User: The target is the nucleotidyltransferase substrate binding protein of Piscirickettsia salmonis.

Target sequence: MTKRWVKSLESLEKATSALKEVADFYLEGGHNQMMLNIIRDSLIQRFEFTVELAHKTFNFYAKDQGGSHEEFAKQRVRKAAKAGLIENSQAWIDMINSRNDTSHNYDQKSAEEIAKSIVKNYVALLNEAVTKLQNKRAESHD

Starting nanobody, numbered sequentially along the chain: DVQLQESGGGLVQAGGSLRLSCAASGSISDLLVQGWWRQAPGKEREFVARINLGGITSLADSVKGRFTISIDSAENTLALQMNRLKPEDTAVYYCFAFDYKNYWGQGTQVTVSS

Computed backbone of the complex, before any changes:
């Protein structure tokens, strides 16, 4: 039987890869305005899903290791940092705040700024966490 | 907004070299993508080279091994070194930047004679 956090990690791997695909396409540049809008919407939507899945995966991992359930994303991040899954807790907190902002602020300028932060900073943070969780998975197979 | 200005174009014999420069009005290192496109007479504008996030470079197949793209952060310029030029490289070369929208230079003519 596959542990719940390992199953969640499999989904997170796919979500992070899908987000990176859109990020790479955005970074080709030269897209007309209609295509830029479509790409940006996709980037933000995939980012929102991926961040949600990431902190849920941290929570499943913590429970598997004997920890308690955490309801709130930022608490999940703090516990993940203690477990060695995150090196920069503040960068993760900033990312969660940006994810929350996408739910409340739909103007063009904010969407442009969030999209830039995703491709510049957040994809790397998510990939780092995936790598750390993959290492934990490899350790548990021993 | 970013303003882009190319320089370094001209007439050169086949087999020769040219170095194009692009000056930017804002910090070039803050951009997501910087690069070069070109347009030959009667053809669509085509991709030549780019540098994107993390310094990753990409070049069109037709120029790989002959062209090199680089950034000079101190001078705030983007450069395209063009070696072993062919008559087929004759075009107007445009400096390009992308952040959250596309920015284009005015273009500089490169003519390669046989």
């Amino acid at each position: 039987m596959t542990k719940r956090w390992v199953k969640s990690l499999e989904s997170l791997e796919k979500a992070t890869s899908a987000l990176k695909e859109v990020a790479d396409f955005y970074l080709e540049g030269g897209h007309n305005q209609m295509m830029l809008n479509i790409i940006r919407d996709s980037l933000i939507q995939r980012f929102e899903f991926t961040v949600e899945l990431a902190h849920k995966t941290f929570n499943f991992y913590a429970k598997d290791q004997g920890g308690s359930h955490e309801e709130f994303a930022k608490q999940r991040v703090r516990k993940a940092a203690k477990a060695g899954l995150i090196e920069n807790s503040q960068a993760w907190i900033d990312m969660i705040n940006s994810r929350n902002d996408t739910s409340h602020n739909y103007d063009q300028k904010s969407a442009e700024e969030i999209a830039k932060s995703i491709v510049k900073n957040y994809v790397a943070l998510l990939n780092e966490a995936v790598t750390k969780l993959q290492n934990k998975r490899a350790e548990s197979h021993d | 907004d970013v303003q882009l200005q190319e320089s370094g174009g001209g007439l050169v014999q086949a087999g020769g070299s040219l170095r194009l420069s692009c000056a930017a009005s804002g910090s070039i290192s803050d951009l997501l993508v910087q690069g070069w496109w070109r347009q030959a007479p009667g053809k669509e504008r085509e991709f030549v080279a780019r540098i994107n996030l993390g310094g990753i470079t990409s070049l069109a197949d037709s120029v790989k091994g002959r062209f090199t793209i680089s950034i000079d952060s101190a001078e705030n310029t983007l450069a395209l070194q063009m070696n072993r030029l062919k008559p087929e490289d004759t075009a107007v070369y445009y400096c390009f930047a992308f952040d959250y929208k596309n920015y284009w230079g005015q273009g500089t003519q490169v003519t390669v004679s046989s």

Model: All structures and binding outcomes here are computer predictions, not measurements.

User: The binder's L32, in CDR1, rests against target L27, K116 and V119. In what direction, if any, would L32->V move binding?

Model: Sharply downward, in the prediction. The model cannot place this mutant reliably, so there are no new contacts to explain the drop. The starting design remains the template.

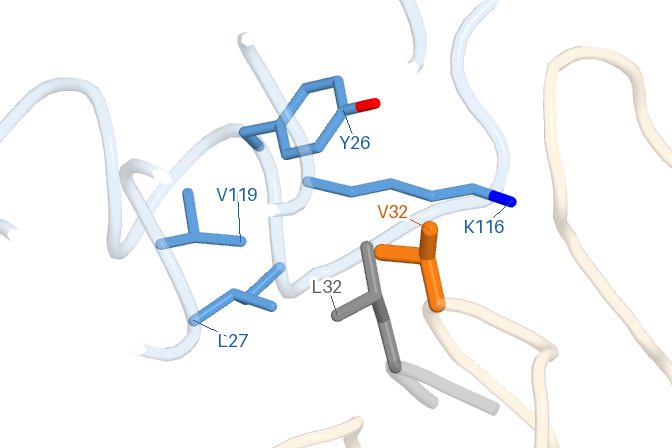
L32->V by target Y26, L27, K116 and V119, with the old side chain gray, the new one orange and target residues blue. The close-ups each come from a single predicted structure, whose polar contacts are dashed; the text goes by what most predictions agree on, which may be fewer bonds.

User: Is L32->Y, at the same patch, likely to make the binder stickier?

Model: No, likely far less sticky, with no clear binding mode. Tyrosine's ring may be too bulky for a spot that accommodates leucine.

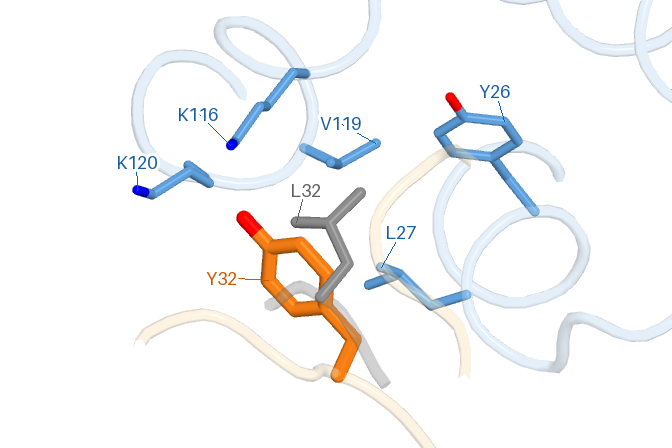
L32->Y among target Y26, L27, K116, V119 and K120.

User: Binder D30 has a backbone hydrogen bond to target K116, F96 lies on target G29 and G30, and N102 hydrogen-bonds to the target backbone at G30 and H31. Do D30->Y, F96->L and N102->H together tighten or loosen the modelled complex?

Model: They loosen it greatly, leaving no dependable predicted structure. Glycines let a partner approach closely, so reshaping both residues on that loop may spoil the fit, but no single mutation can be blamed.

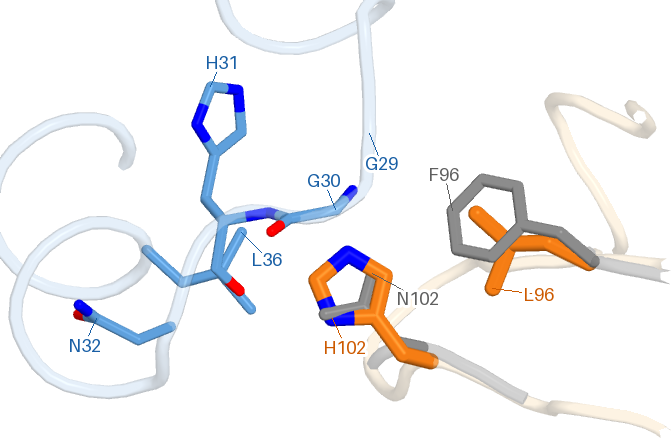
N102->H and F96->L, overlaid on the template's pose near target G29, G30 and H31.

User: Binder V33 touches target L27, next to the CDR1 contacts of D30 and L32. Which way would D30->H, L32->M and V33->D move binding?

Model: Far downward, by prediction, and the binder finds no settled position. Pressing a charged aspartate against leucine is a plausible cost, though the other mutations may contribute.

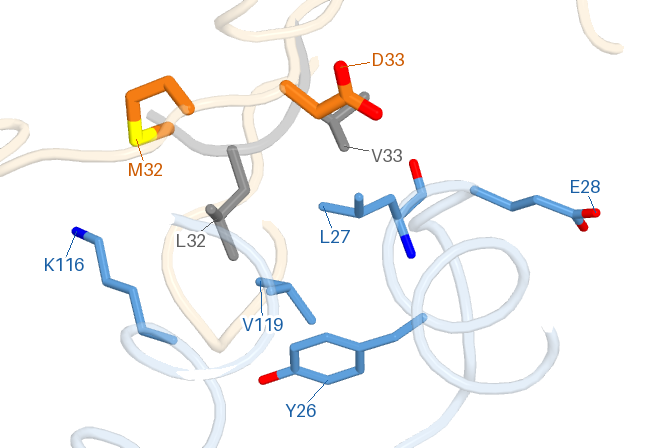
L32->M and V33->D, overlaid on the template's pose near target L27, K116 and V119.

User: In CDR3, Y100 leans on target E112. Is Y100->D likely to make the binder stickier?

Model: Yes, likely stickier. D100 forms a salt bridge with target R40 and a hydrogen bond with target Y26. These gains probably outweigh the like charge of target E112 close by and the loss of packing between binder D99 and target K116. This mutant becomes the template.

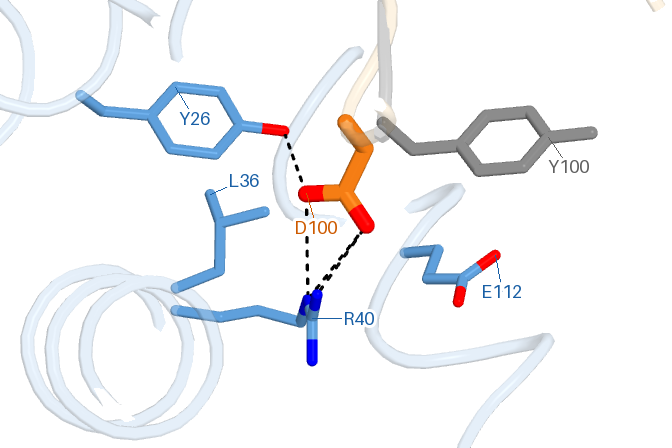
Y100->D with target Y26, L36, R40 and E112.

User: Binder N102 still hydrogen-bonds to the backbone of target G30 and H31. In the model, does N102->T tighten or loosen the complex?

Model: It loosens the modelled complex severely, with no trustworthy arrangement left. The shorter threonine may not reach both backbone partners from this template.

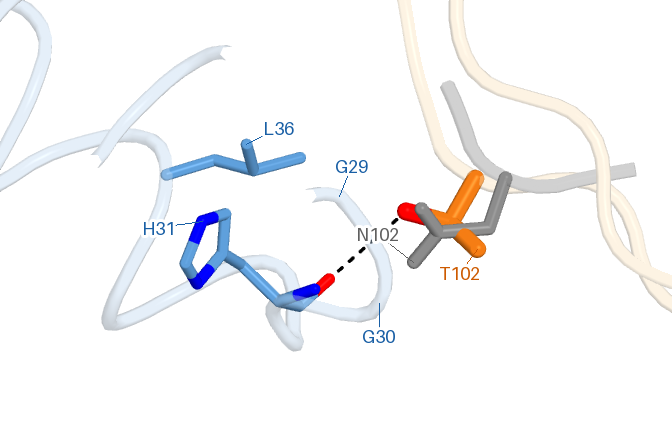
N102->T beside target G29, G30, H31 and L36.

User: Binder L32 now touches target Y26, L27, K116, V119 and K120, while V33 meets target L27 and N102 holds the glycine loop. Where would L32->V, V33->A and N102->T together move binding?

Model: Upward, the model predicts, and all three enter the template. V32 keeps leucine's partners except Y26, A33 still meets L27, and T102 bonds to the G30 backbone. Binder D30 gains a salt bridge with target K116 but nears the like-charged target E113. Binder R50 leaves target E28, and F96 leaves target G30.

L32->V and N102->T were each predicted to be very harmful alone, so context matters. Perhaps the smaller side chains settle together, but the contacts do not explain the reversal.

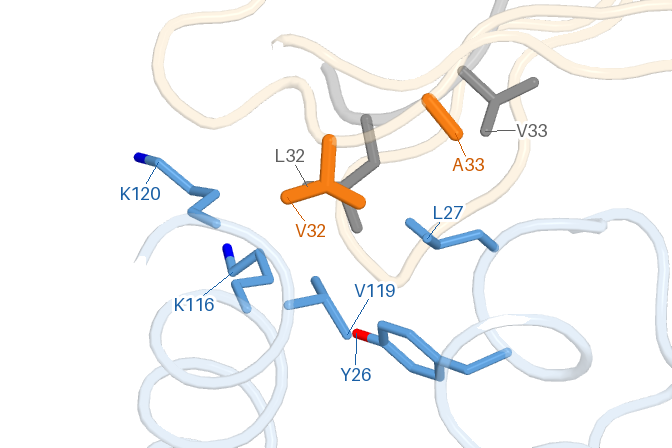
L32->V and V33->A by target Y26, L27, K116, V119 and K120.

User: Binder D30 pairs with target K116 and K120, F96 touches target E28 and G29, and D100 bonds to target Y26 and R40. Are D30->K, F96->L and D100->Y likely to make the binder stickier?

Model: No, likely much less sticky, and no convincing complex emerges. The mutant removes salt bridges at both aspartates and points a lysine toward the target's lysines. That is a probable cause, although the effects cannot be separated.

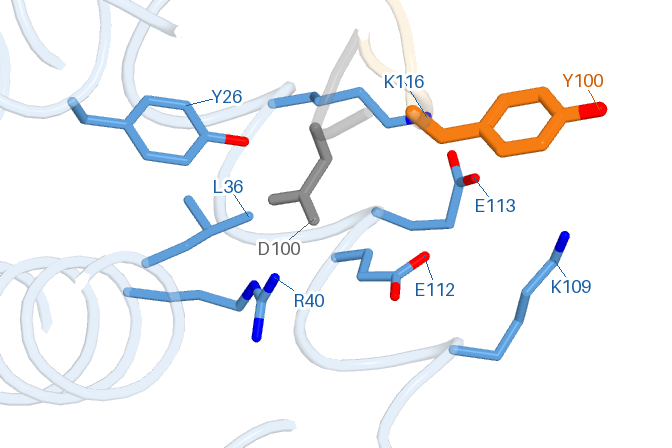
D100->Y, overlaid on the template's pose near target Y26, R40, E112 and K116.

User: Binder A33 touches target L27, L53 in CDR2 meets target K120, and F98 in CDR3 sits against target Y26, G29 and L36. Do A33->S, L53->I and F98->A tighten or loosen the complex?

Model: They loosen the computed complex a great deal, and its geometry becomes uncertain. Cutting phenylalanine back to a methyl group may leave a gap, but the added hydroxyl or altered branching at the other positions could also matter.

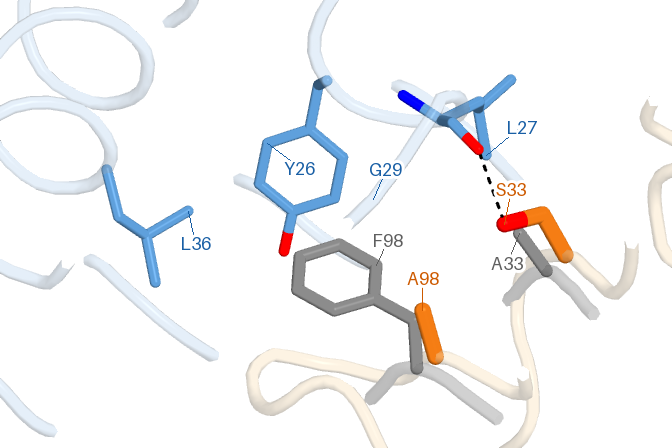
F98->A and A33->S with target Y26, L27, G29 and L36.

User: Binder V32 sits in the patch around target L27, D99 has a backbone hydrogen bond to target K116, and T102 bonds to target G30. In what direction would V32->T, D99->Y and T102->P move binding?

Model: Steeply downward, in the model. The binder docks differently, with T32 on target S42, Y99 making a backbone hydrogen bond to target R46, and P102 on target F25. Added polarity at 32 and proline's inability to donate a hydrogen bond may both disfavor the earlier site.

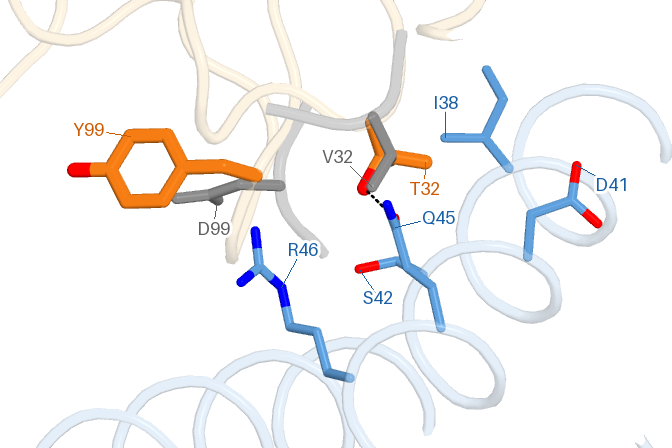
V32->T and D99->Y near target S42 and R46, with the template overlaid on the mutant's pose.

User: In CDR2, R50 now forms a salt bridge with target D24 and touches target L27. Is R50->F likely to make the binder stickier?

Model: No, likely far less sticky, without a reliable placement. Phenylalanine could in principle lie against leucine, but it probably serves poorly near the target's acidic D24 and E28.

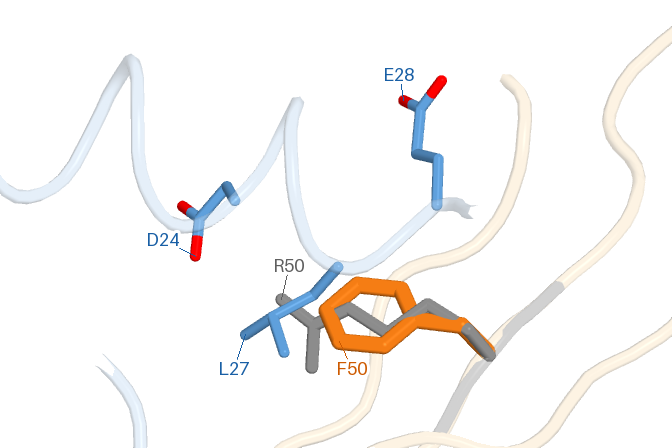
R50->F, overlaid on the template's pose by target D24, L27 and E28.

User: Binder I28 in CDR1 and G54 in CDR2 make no lasting target contact, while F98 touches target Y26, G29 and L36. Do I28->V, G54->L and F98->T tighten or loosen the complex?

Model: They tighten the modelled complex, and this mutant becomes the template. The binder shifts, and L54 reaches target L27 and K120. T98 gives up Y26, keeps G29 and L36, and hydrogen-bonds to the backbone of target G30. V28 still has no steady partner.

Elsewhere, binder V32 gains target Y26 and R50 regains target E28. Binder D30 moves away from target E113 and trades its K116 salt bridge for a backbone hydrogen bond. The leucine's packing and the threonine's bond may both help, but neither is tested alone.

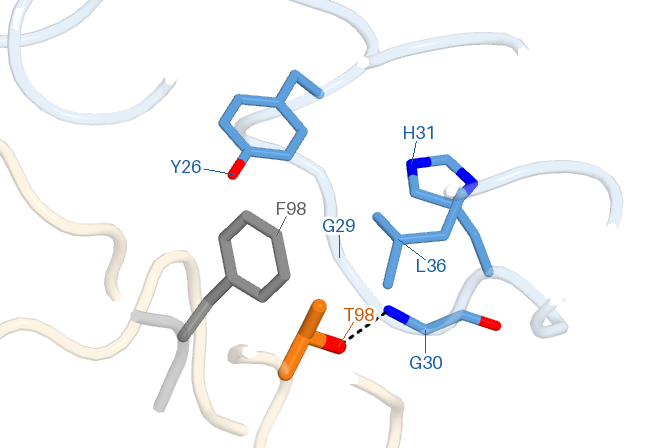
F98->T with target Y26, G29, G30, H31 and L36.

User: In CDR3, K101 only grazes target Q33 and L36. Which way, if any, would K101->I move binding?

Model: Strongly downward, by prediction. I101 rests on target Q33, binder D100 picks up target E112, and binder L53 swaps target K116 for L27. Binder D30 loses its salt bridge with target K120, which may contribute, but these small changes do not readily explain so large a drop.

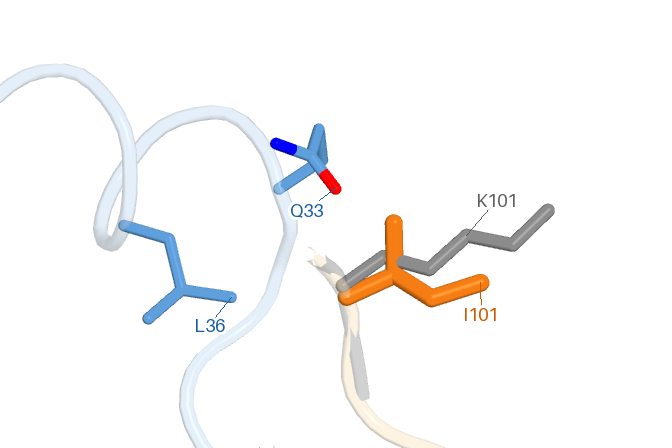
K101->I beside target Q33 and L36.

User: Binder V32 now nestles against target Y26, L27 and K116. Is V32->G likely to make the binder stickier?

Model: No, likely much less sticky, with no well-defined complex. Glycine presumably empties this hydrophobic contact and makes CDR1 more flexible.

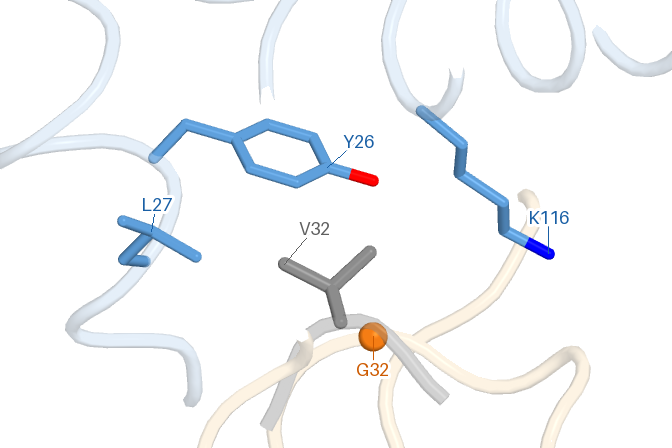
V32->G by target Y26, L27 and K116.

User: Binder R50 touches target E28, F96 covers target G29 and G30, and D99 forms a salt bridge with target K116. Do R50->L, F96->L and D99->N tighten or loosen the complex?

Model: They loosen it drastically in the model, which settles on no clear arrangement. Two charges and a flat ring disappear at once. Every mutant containing F96->L fares badly, but it always comes with other mutations, so its share is unknown.

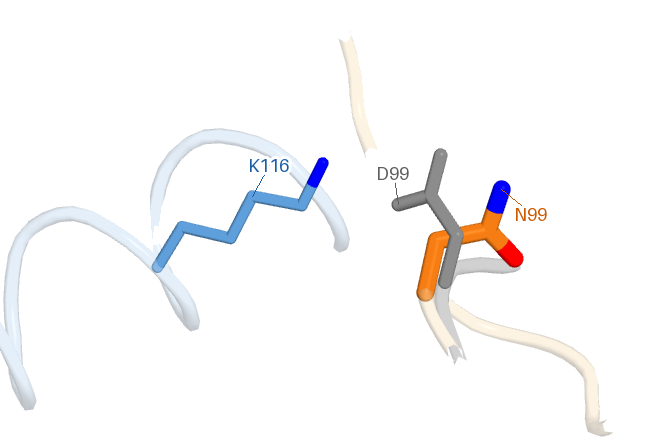
D99->N, overlaid on the template's pose beside target K116.

User: With binder V32 against target Y26, L27 and K116, in what direction would V32->Y move binding?

Model: Far downward, the model predicts, with no credible docking. Tyrosine fares as poorly here as in the starting design, which suggests limited room.

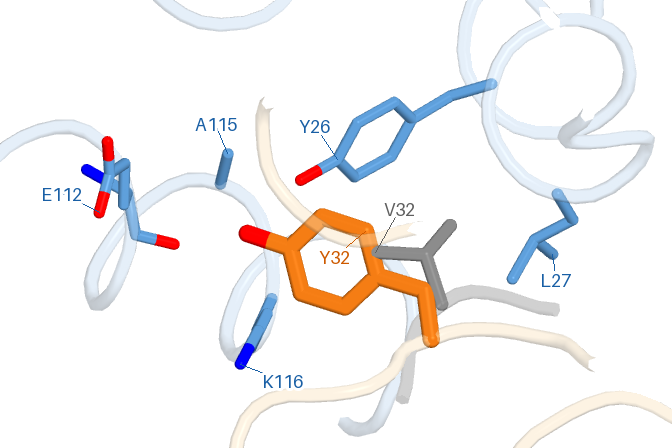
V32->Y among target Y26, L27, E112, A115 and K116.

User: Which design comes out best, and what does this target want from a binder?

Model: The best is the current template, predicted to bind far better than the start, with a confidently modelled interface. It carries I28->V, L32->V, V33->A, G54->L, F98->T, Y100->D and N102->T.

Its sequence: DVQLQESGGGLVQAGGSLRLSCAASGSVSDLVAQGWWRQAPGKEREFVARINLLGITSLADSVKGRFTISIDSAENTLALQMNRLKPEDTAVYYCFATDDKTYWGQGTQVTVSS

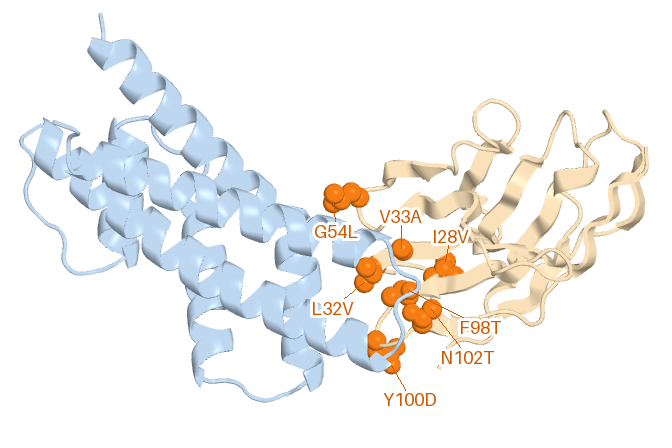
The whole final complex, with the target pale blue, the binder pale orange and side chains that differ from the start as orange spheres.

The predictions favor aliphatic side chains on the helical patch formed by target Y26, L27, K116 and K120. Binder V32, L53 and L54 supply them, with N52 also touching L27. At the target's G29 to H31 loop, they favor the binder's flat F96 alongside small hydrogen-bonding residues, T98 and T102. Valine at 32 and both threonines are favored only in combination with other mutations.

They also favor complementary charges: binder D30 and D99 facing target K120 and K116, and binder R50 near target E28. Aspartate at binder position 100 is the one mutation that improves predicted binding alone, though its initial salt bridge with target R40 gives way to a backbone hydrogen bond with target Q33 in the final design.

In the binder, the predictions argue against tyrosine or glycine at 32, phenylalanine at 50 and isoleucine at 101, and more tentatively against replacing F96 or the interface aspartates.